# Substitutions in a minibinder directed at a KOW domain-containing protein

The target was a KOW domain-containing protein from Halalkalibacter, and the binder was a helical minibinder of 94 residues.

Target sequence: MSDVAEKPEINIQIDDRVEVTKGEYKGEKATVINVYNNTIAVNFDAITQQDGSNLRTVVKHDSYKKITG

Starting binder sequence: NKHQRMIRRLKRMIIISKILLRMVIADPKGIQSMEFIELVDELLDKSEGMPKEVKDMVDDWVQKFSKYSQKKNIKVLKKLIKLVKRVLKEELKQ

Computed backbone of the complex, before any changes:
């Protein structure tokens, strides 16, 4: 049985799909590109910059939910 | 102690914010780099427990920086640096 004294409640990993539930991008779907202590870095599916690249930002751990699509 | 930890975090916020500012000035696309994004997470981390004015400014900017123009990000980061420096001065008077 593993010791879970650190932060076992973060159950998200790179390439997971999420929907933002709070803030500027509420309702937008994204792919996790990194996981940090306070946030995840995401790449949005439908939002692009003027140069055609997908928008990247950070989302707090209380501001997204995992999705299957 | 809590006071000294607050001072260290405020000083770190100033350093991070200045690095972010330099990155934005150097390249308008720099805000999309993983290096920039990692520093944004650290800035958010260091803002926890700060006075409401500081935390609110960081939270608002973190929500919006990806949509802001280069000029807007420069303006906001300069305001943030000034605010954090002011709060640091107040904390040092204790």
């Amino acid at each position: 049985m593993s010791d879970v004294a650190e932060k076992p409640e973060i159950n998200i990993q790179i390439d997971d799909r999420v929907e933002v539930t709070k803030g500027e991008y509420k309702g937008e779907k994204a792919t996790v590109i990194n996981v940090y202590n306070n946030t995840i870095a995401v790449n949005f599916d439908a939002i692009t910059q003027q140069d055609g690249s997908n928008l990247r930002t950070v989302v707090k751990h209380d501001s997204y939910k995992k999705i299957t699509g | 102690n809590k006071h000294q930890r607050m001072i260290r975090r405020l000083k770190r916020m100033i350093i991070i914010s200045k690095i972010l500012l330099r990155m934005v000035i150097a390249d308008p696309k720099g805000i999309q780099s993983m290096e920039f994004i990692e520093l944004v997470d650290e800035l958010l981390d260091k803002s926890e427990g700060m006075p409401k004015e500081v935390k609110d400014m960081v939270d608002d900017w973190v929500q919006k920086f990806s949509k802001y123009s280069q000029k807007k990000n420069i303006k906001v980061l300069k305001k943030l640096i000034k605010l954090v420096k002011r709060v640091l001065k107040e904390e040092l008077k204790q």

The site comprised the target's strand residues Ile33, Thr39, Arg56, Thr57, Val58 and Lys60, together with loops bearing Glu24, Tyr25, Tyr36, Asn38, Asp51 and Leu55. The binder approached it with its second and third helices and the loop preceding the second. All structures and binding effects described here were computed, and none was measured. Each step was compared with the reference, meaning the best design up to that point.

Step 1. Upon the Ile19Lys substitution, the complex was predicted to form about as readily as before. This position in the binder's first helix made no lasting contact with the target as either isoleucine or lysine, so the added charge presumably had no partner to attract or repel. The reference was retained.

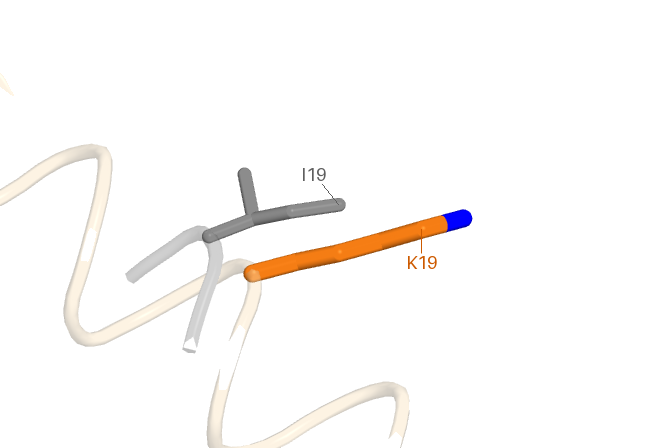
Ile19Lys, with the old side chain in gray and the new in orange; target residues, blue in the close-ups, are too distant to appear here. Only one of the repeated predictions is pictured each time, with dashes for its possible hydrogen bonds; the discussion ignores those that don't recur across predictions.

Step 2. Once Gln32Thr was introduced, the binder was predicted to hold the target more loosely. In the binder's loop, glutamine had rested against target Arg56 and bonded to its backbone, whereas the shorter threonine kept only a hydrogen bond from its own main chain. The salt bridge from binder Lys29 to target Asp51 also disappeared, as did the hydrogen bond from binder Ser66 to target Thr57. Which loss mattered, if any, was unclear, and the substitution was discarded.

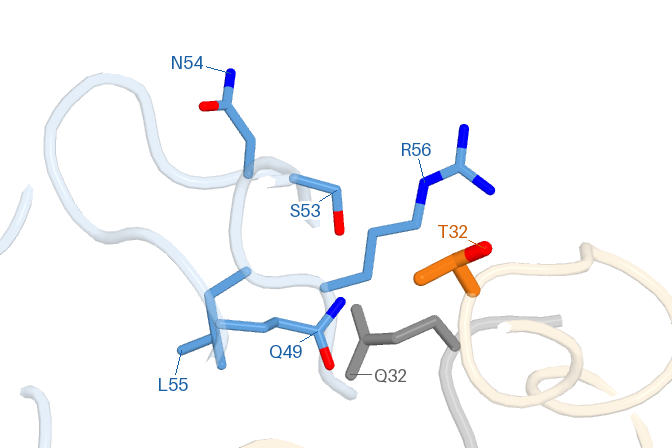
Gln32Thr beside target Gln49, Asn54, Leu55 and Arg56.

Step 3. The Asp41Met variant underperformed the reference in predicted binding and was set aside. Aspartate, in the second helix, had lain against target Tyr36, Asn38 and Thr39, and had hydrogen-bonded to both the side chain and backbone of Thr39. With methionine, the binder could not be placed reliably on the target. A likely explanation was that a nonpolar side chain could not replace the carboxylate's hydrogen bonds.

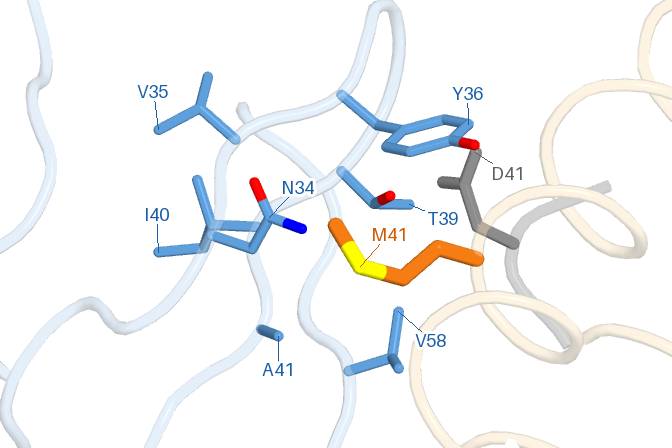
Asp41Met with target Tyr36, Thr39, Ala41 and Val58.

Step 4. With Glu38Asp engineered into the binder, the target was expected to find it an essentially unchanged partner. The shorter acid in the second helix still met target Tyr36 and now hydrogen-bonded to it, while binder Glu48 gained a salt bridge to target Lys60. These gains may have been offset by the loss of binder Ile37's contact with target Arg56, and of hydrogen bonds from binder Asp41 to the backbone of target Thr39 and from binder Ser66 to target Thr57. The reference stood.

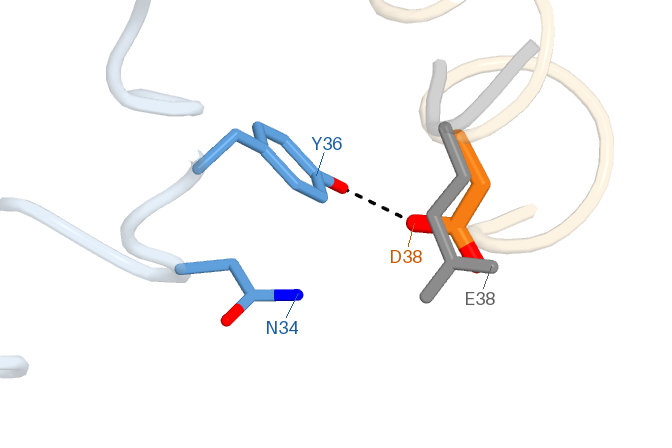
Glu38Asp near target Asn34 and Tyr36.

Step 5. Upon Phe65Tyr, the modelled complex formed far more readily, and this variant became the reference. Phenylalanine in the third helix had only grazed target Thr57, and tyrosine lightly brushed both Thr57 and Val58. Nearby, binder Ser66 left target Leu55 and bonded to target Tyr25, while binder Gln63 met target Gly23 and lost its bond to the backbone of target Glu24. Binder Ile37 also parted from target Arg56. The added hydroxyl may have suited the polar threonine and reseated the helix, but these modest shifts did not account for so large a gain.

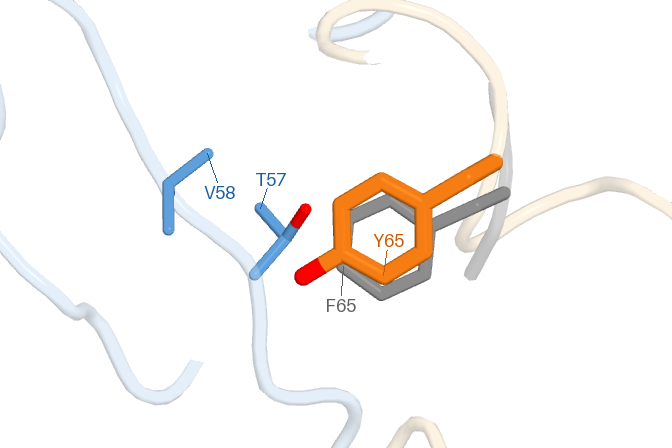
Phe65Tyr next to target Thr57 and Val58.

Step 6. Once Lys71Glu was in place, the binder was predicted to bind much as before. Neither residue at this fourth-helix position engaged the target, which probably explained why a charge reversal was tolerated. Binder Gln63 lost its contact with target Glu24 at no evident cost, and the reference was kept.

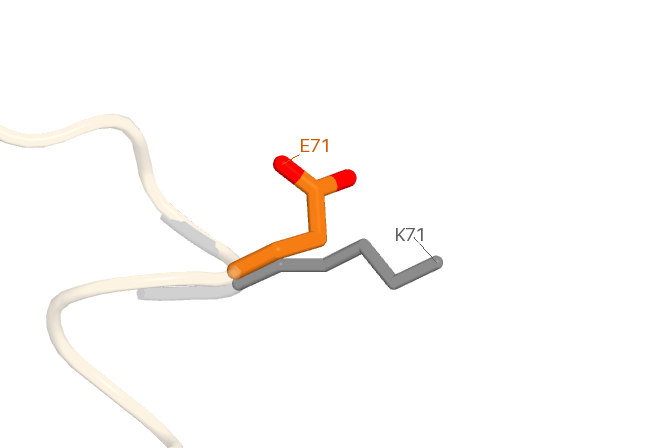
Lys71Glu, with no target residue near enough to be drawn.

Step 7. The Leu44Phe variant fell far below the reference in predicted binding and was rejected. Phenylalanine in the second helix touched target Asn38 and Lys60, just as leucine had. However, binder Asp41 no longer lay against target Asn38, binder Gln63 left target Gly23, and binder Lys55 moved away from target Lys60. The rigid ring may have disturbed the fit of its neighbours, although the contacts only partly explained the size of the loss.

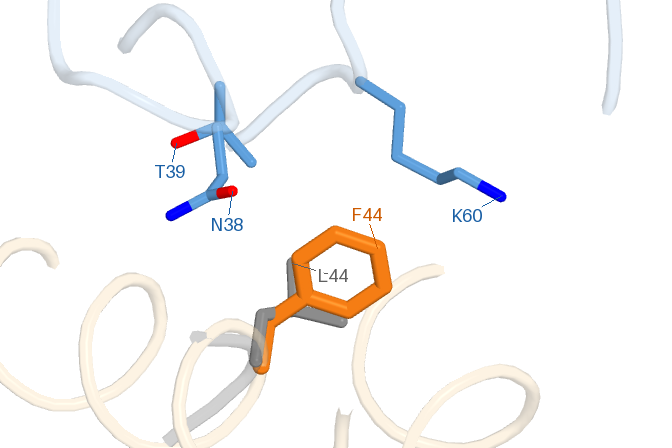
Leu44Phe among target Asn38, Thr39 and Lys60.

Step 8. With Lys64Tyr, the target was expected to find the binder a much looser partner, and the reference remained. Both side chains reached from the third helix to target Glu24, but tyrosine offered no positive charge to complement the acid. Binder Gln63 also lost touch with target Gly23 and Glu24, although binder Ile37 regained target Arg56. A flexible cation thus appeared to suit this acidic loop better than a bulky ring.

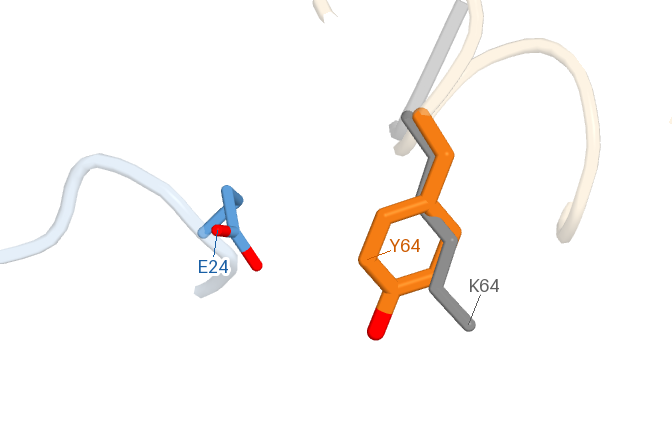
Lys64Tyr facing target Glu24.

Step 9. Upon Gln63Glu, the complex was predicted to form more readily, and the substitution was carried forward. Glutamate in the third helix preserved glutamine's contacts with target Gly23 and Glu24 and added a hydrogen bond to the Glu24 backbone. A carboxylate is a strong acceptor for a backbone amide, which plausibly outweighed the cost of bringing two acids together.

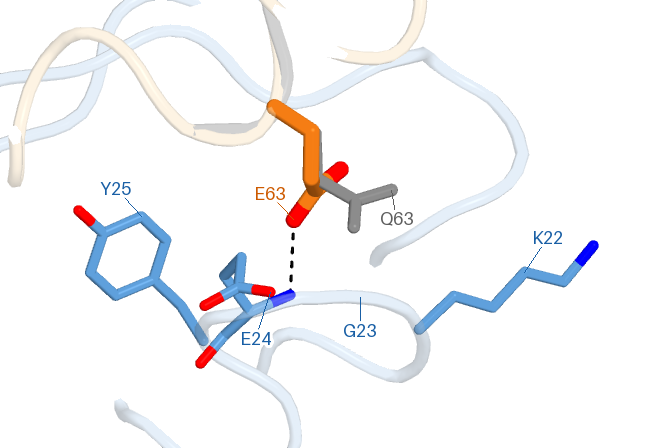
Gln63Glu at the target loop of Lys22, Gly23, Glu24 and Tyr25.

Step 10. Once Lys67Ser was introduced, modelled binding became looser, so the change was not kept. Lysine, further along the third helix, had lain against target Glu24 and Tyr25 and formed a salt bridge with the former. Serine managed only a hydrogen bond to target Glu24, and binder Glu63 ceased to rest on target Gly23 and Glu24. Both the reach and the charge of lysine seemed to matter.

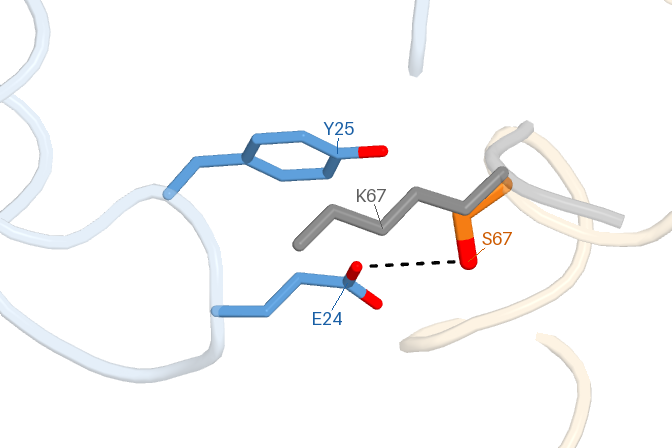
Lys67Ser beside target Glu24 and Tyr25.

Step 11. The Lys67Asp variant greatly underperformed the reference in predicted binding and was dropped. Lysine's salt bridge and packing gave way to a negative charge close to target Glu24, against which binder Glu63 no longer rested. The larger penalty than with serine was consistent with repulsion being added to the loss of attraction.

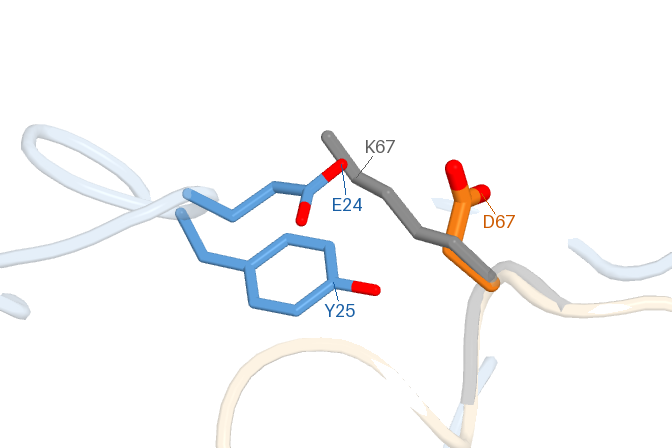
Lys67Asp beside target Glu24 and Tyr25.

Step 12. With Ile37Phe, the target was expected to find the binder a tighter partner, and the variant became the reference. Isoleucine in the second helix had contacted target Tyr36 and Val58, whereas phenylalanine also reached target Ala41, Arg56 and Thr57. The ring probably filled this largely hydrophobic patch more completely. Binder Val40 lost target Val58, but binder Met34 met target Asn34, and new hydrogen bonds joined binder Asp41 to the backbone of target Asn37 and binder Tyr65 to target Thr57.

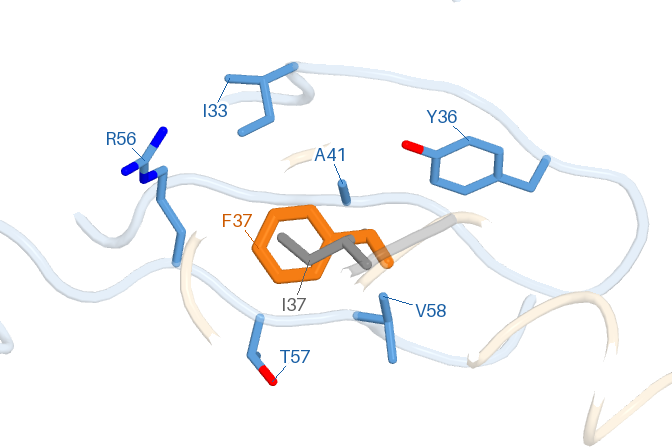
Ile37Phe among target Tyr36, Ala41, Arg56, Thr57 and Val58.

Step 13. Upon Leu44Trp, the computed complex formed less readily, and leucine was retained. Tryptophan added target Thr39 to leucine's contacts with target Asn38 and Lys60, but binder Asp41 lost its bond to the backbone of target Asn37 and its own main-chain bond to target Asn38. As with phenylalanine, an aromatic ring here appeared to unsettle the aspartate one turn away. The penalty was milder despite the larger ring, so size alone was not the explanation.

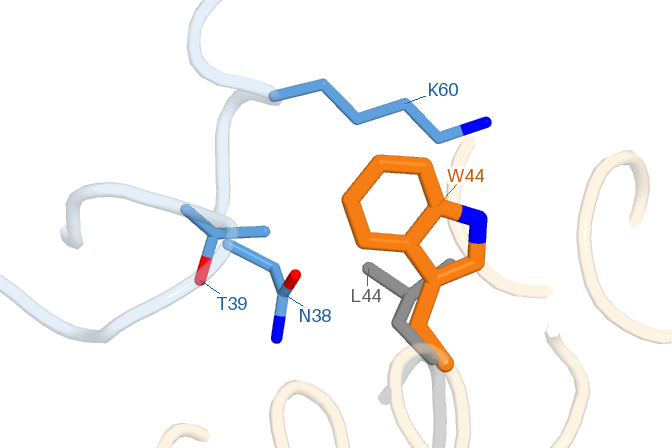
Leu44Trp among target Asn38, Thr39 and Lys60.

Step 14. Once Lys55Leu was made, predicted binding stayed about the same. Lysine in the binder's third helix had placed a positive charge near target Lys60, and leucine removed it without forming a persistent contact. Any repulsion between these flexible side chains had probably been weak. The reference was unchanged.

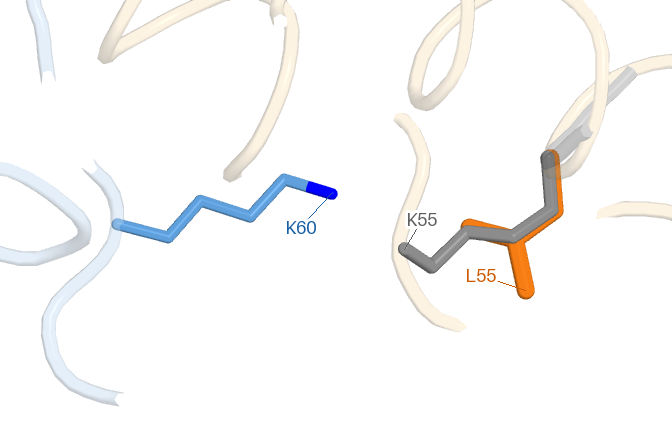
Lys55Leu near target Lys60.

Step 15. The Asp45Ser variant roughly matched the reference in predicted binding and did not replace it. Aspartate in the second helix had by now only skimmed target Asn38, whereas serine hydrogen-bonded to it. Such a bond, probably at the edge of the interface, may have offered little over a bond to water.

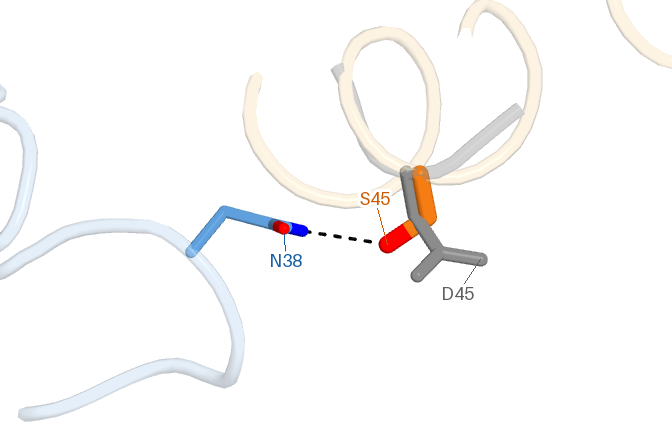
Asp45Ser next to target Asn38.

Step 16. With Gln32Tyr, the target was expected to find the binder a comparable partner, and the reference stood. Glutamine had touched and hydrogen-bonded to target Gln49 and Arg56, while tyrosine held no stable contact. Binder Lys29 traded its salt bridge with target Asp51 for contact with target Gln50, binder Ile31 settled against target Gln49 and Asp51, and binder Ser66 lost its bond to target Thr57. The loop's new contacts may have compensated in a way not seen with threonine, although the reference had changed in between.

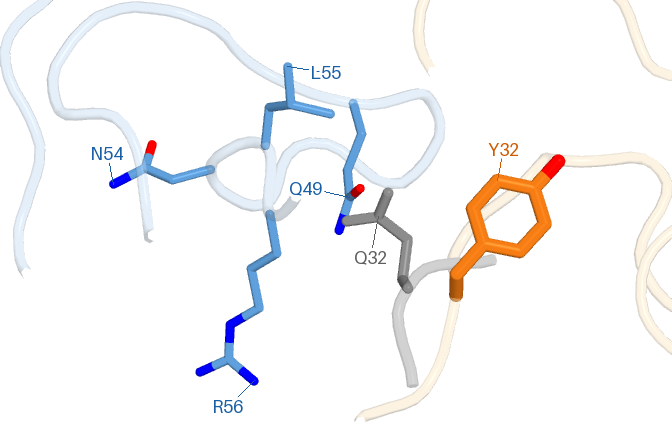
Gln32Tyr near target Gln49, Asn54, Leu55 and Arg56.

Step 17. Upon Lys29Asn, the complex was predicted to form about as readily, and the substitution was not adopted. The salt bridge from the binder's loop to target Asp51 gave way to a glancing contact with target Gln49, and binder Glu63 was no longer close to the like charge of target Glu24. The bridge therefore seemed dispensable.

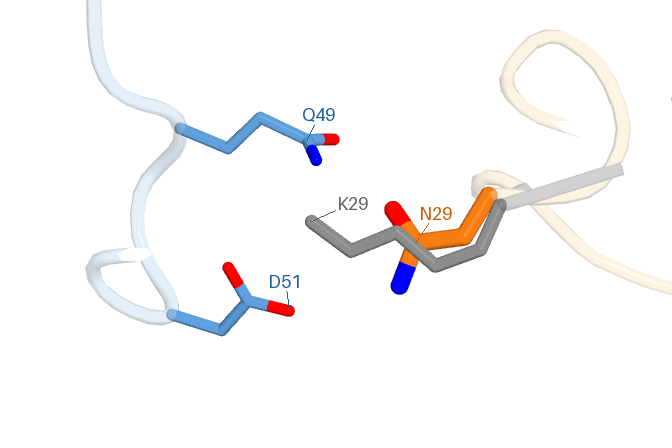
Lys29Asn near target Gln49 and Asp51.

Step 18. Once Asp41Leu was introduced, the binder was predicted to bind far more loosely, and the variant was rejected. In the reference, aspartate lay against target Tyr36 and Asn38, and hydrogen-bonded to the backbone of target Asn37, Asn38 and Thr39 and the side chains of the latter two. Leucine, similar in shape but nonpolar, yielded no trustworthy model of the complex. Together with the methionine result, this suggested that the polar network anchored the binder.

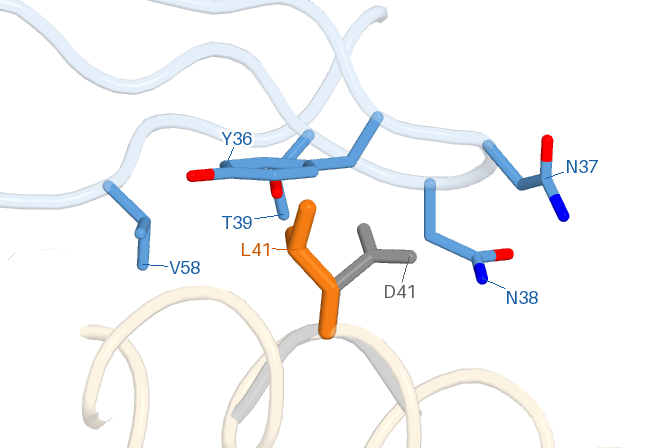
Asp41Leu, laid onto the earlier design's pose, with target Tyr36, Asn37, Asn38, Thr39 and Val58.

The best design overall was that of step 12, which carried Phe65Tyr, Gln63Glu and Ile37Phe. Its predicted binding was far better than that of the starting design, and its interface was modelled with confidence.

Final binder sequence: NKHQRMIRRLKRMIIISKILLRMVIADPKGIQSMEFFELVDELLDKSEGMPKEVKDMVDDWVEKYSKYSQKKNIKVLKKLIKLVKRVLKEELKQ

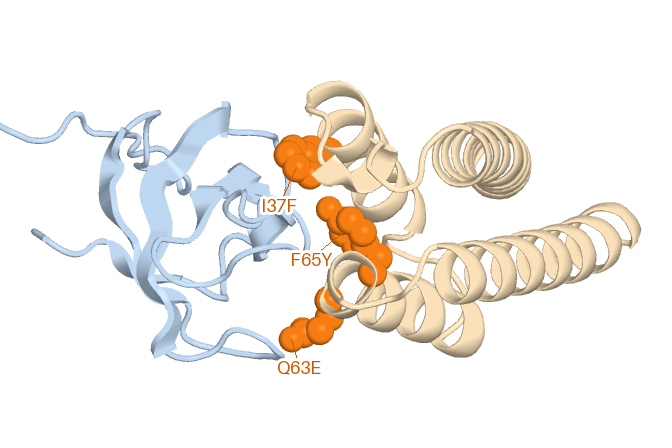
The final complex, with the target in pale blue, the binder in pale orange and the side chains that differ from the start as orange spheres.

The predictions favored a binder whose second helix offered aspartate at position 41 to the target's Asn37–Thr39 segment, phenylalanine at 37 to the patch between target Tyr36 and Val58, and leucine at 44 to target Asn38 and Lys60. On the third helix, they favored tyrosine at 65 beside target Thr57, glutamate at 63 to bond with the backbone of target Glu24, and lysines at 64 and 67 beside its acidic side chain. They disfavored nonpolar residues at binder position 41, aromatic rings at 44 and 64, threonine at 32, and short or, especially, acidic residues at 67. Binder positions 19, 29, 38, 45, 55 and 71 tolerated the substitutions tried, with no clear predicted gain.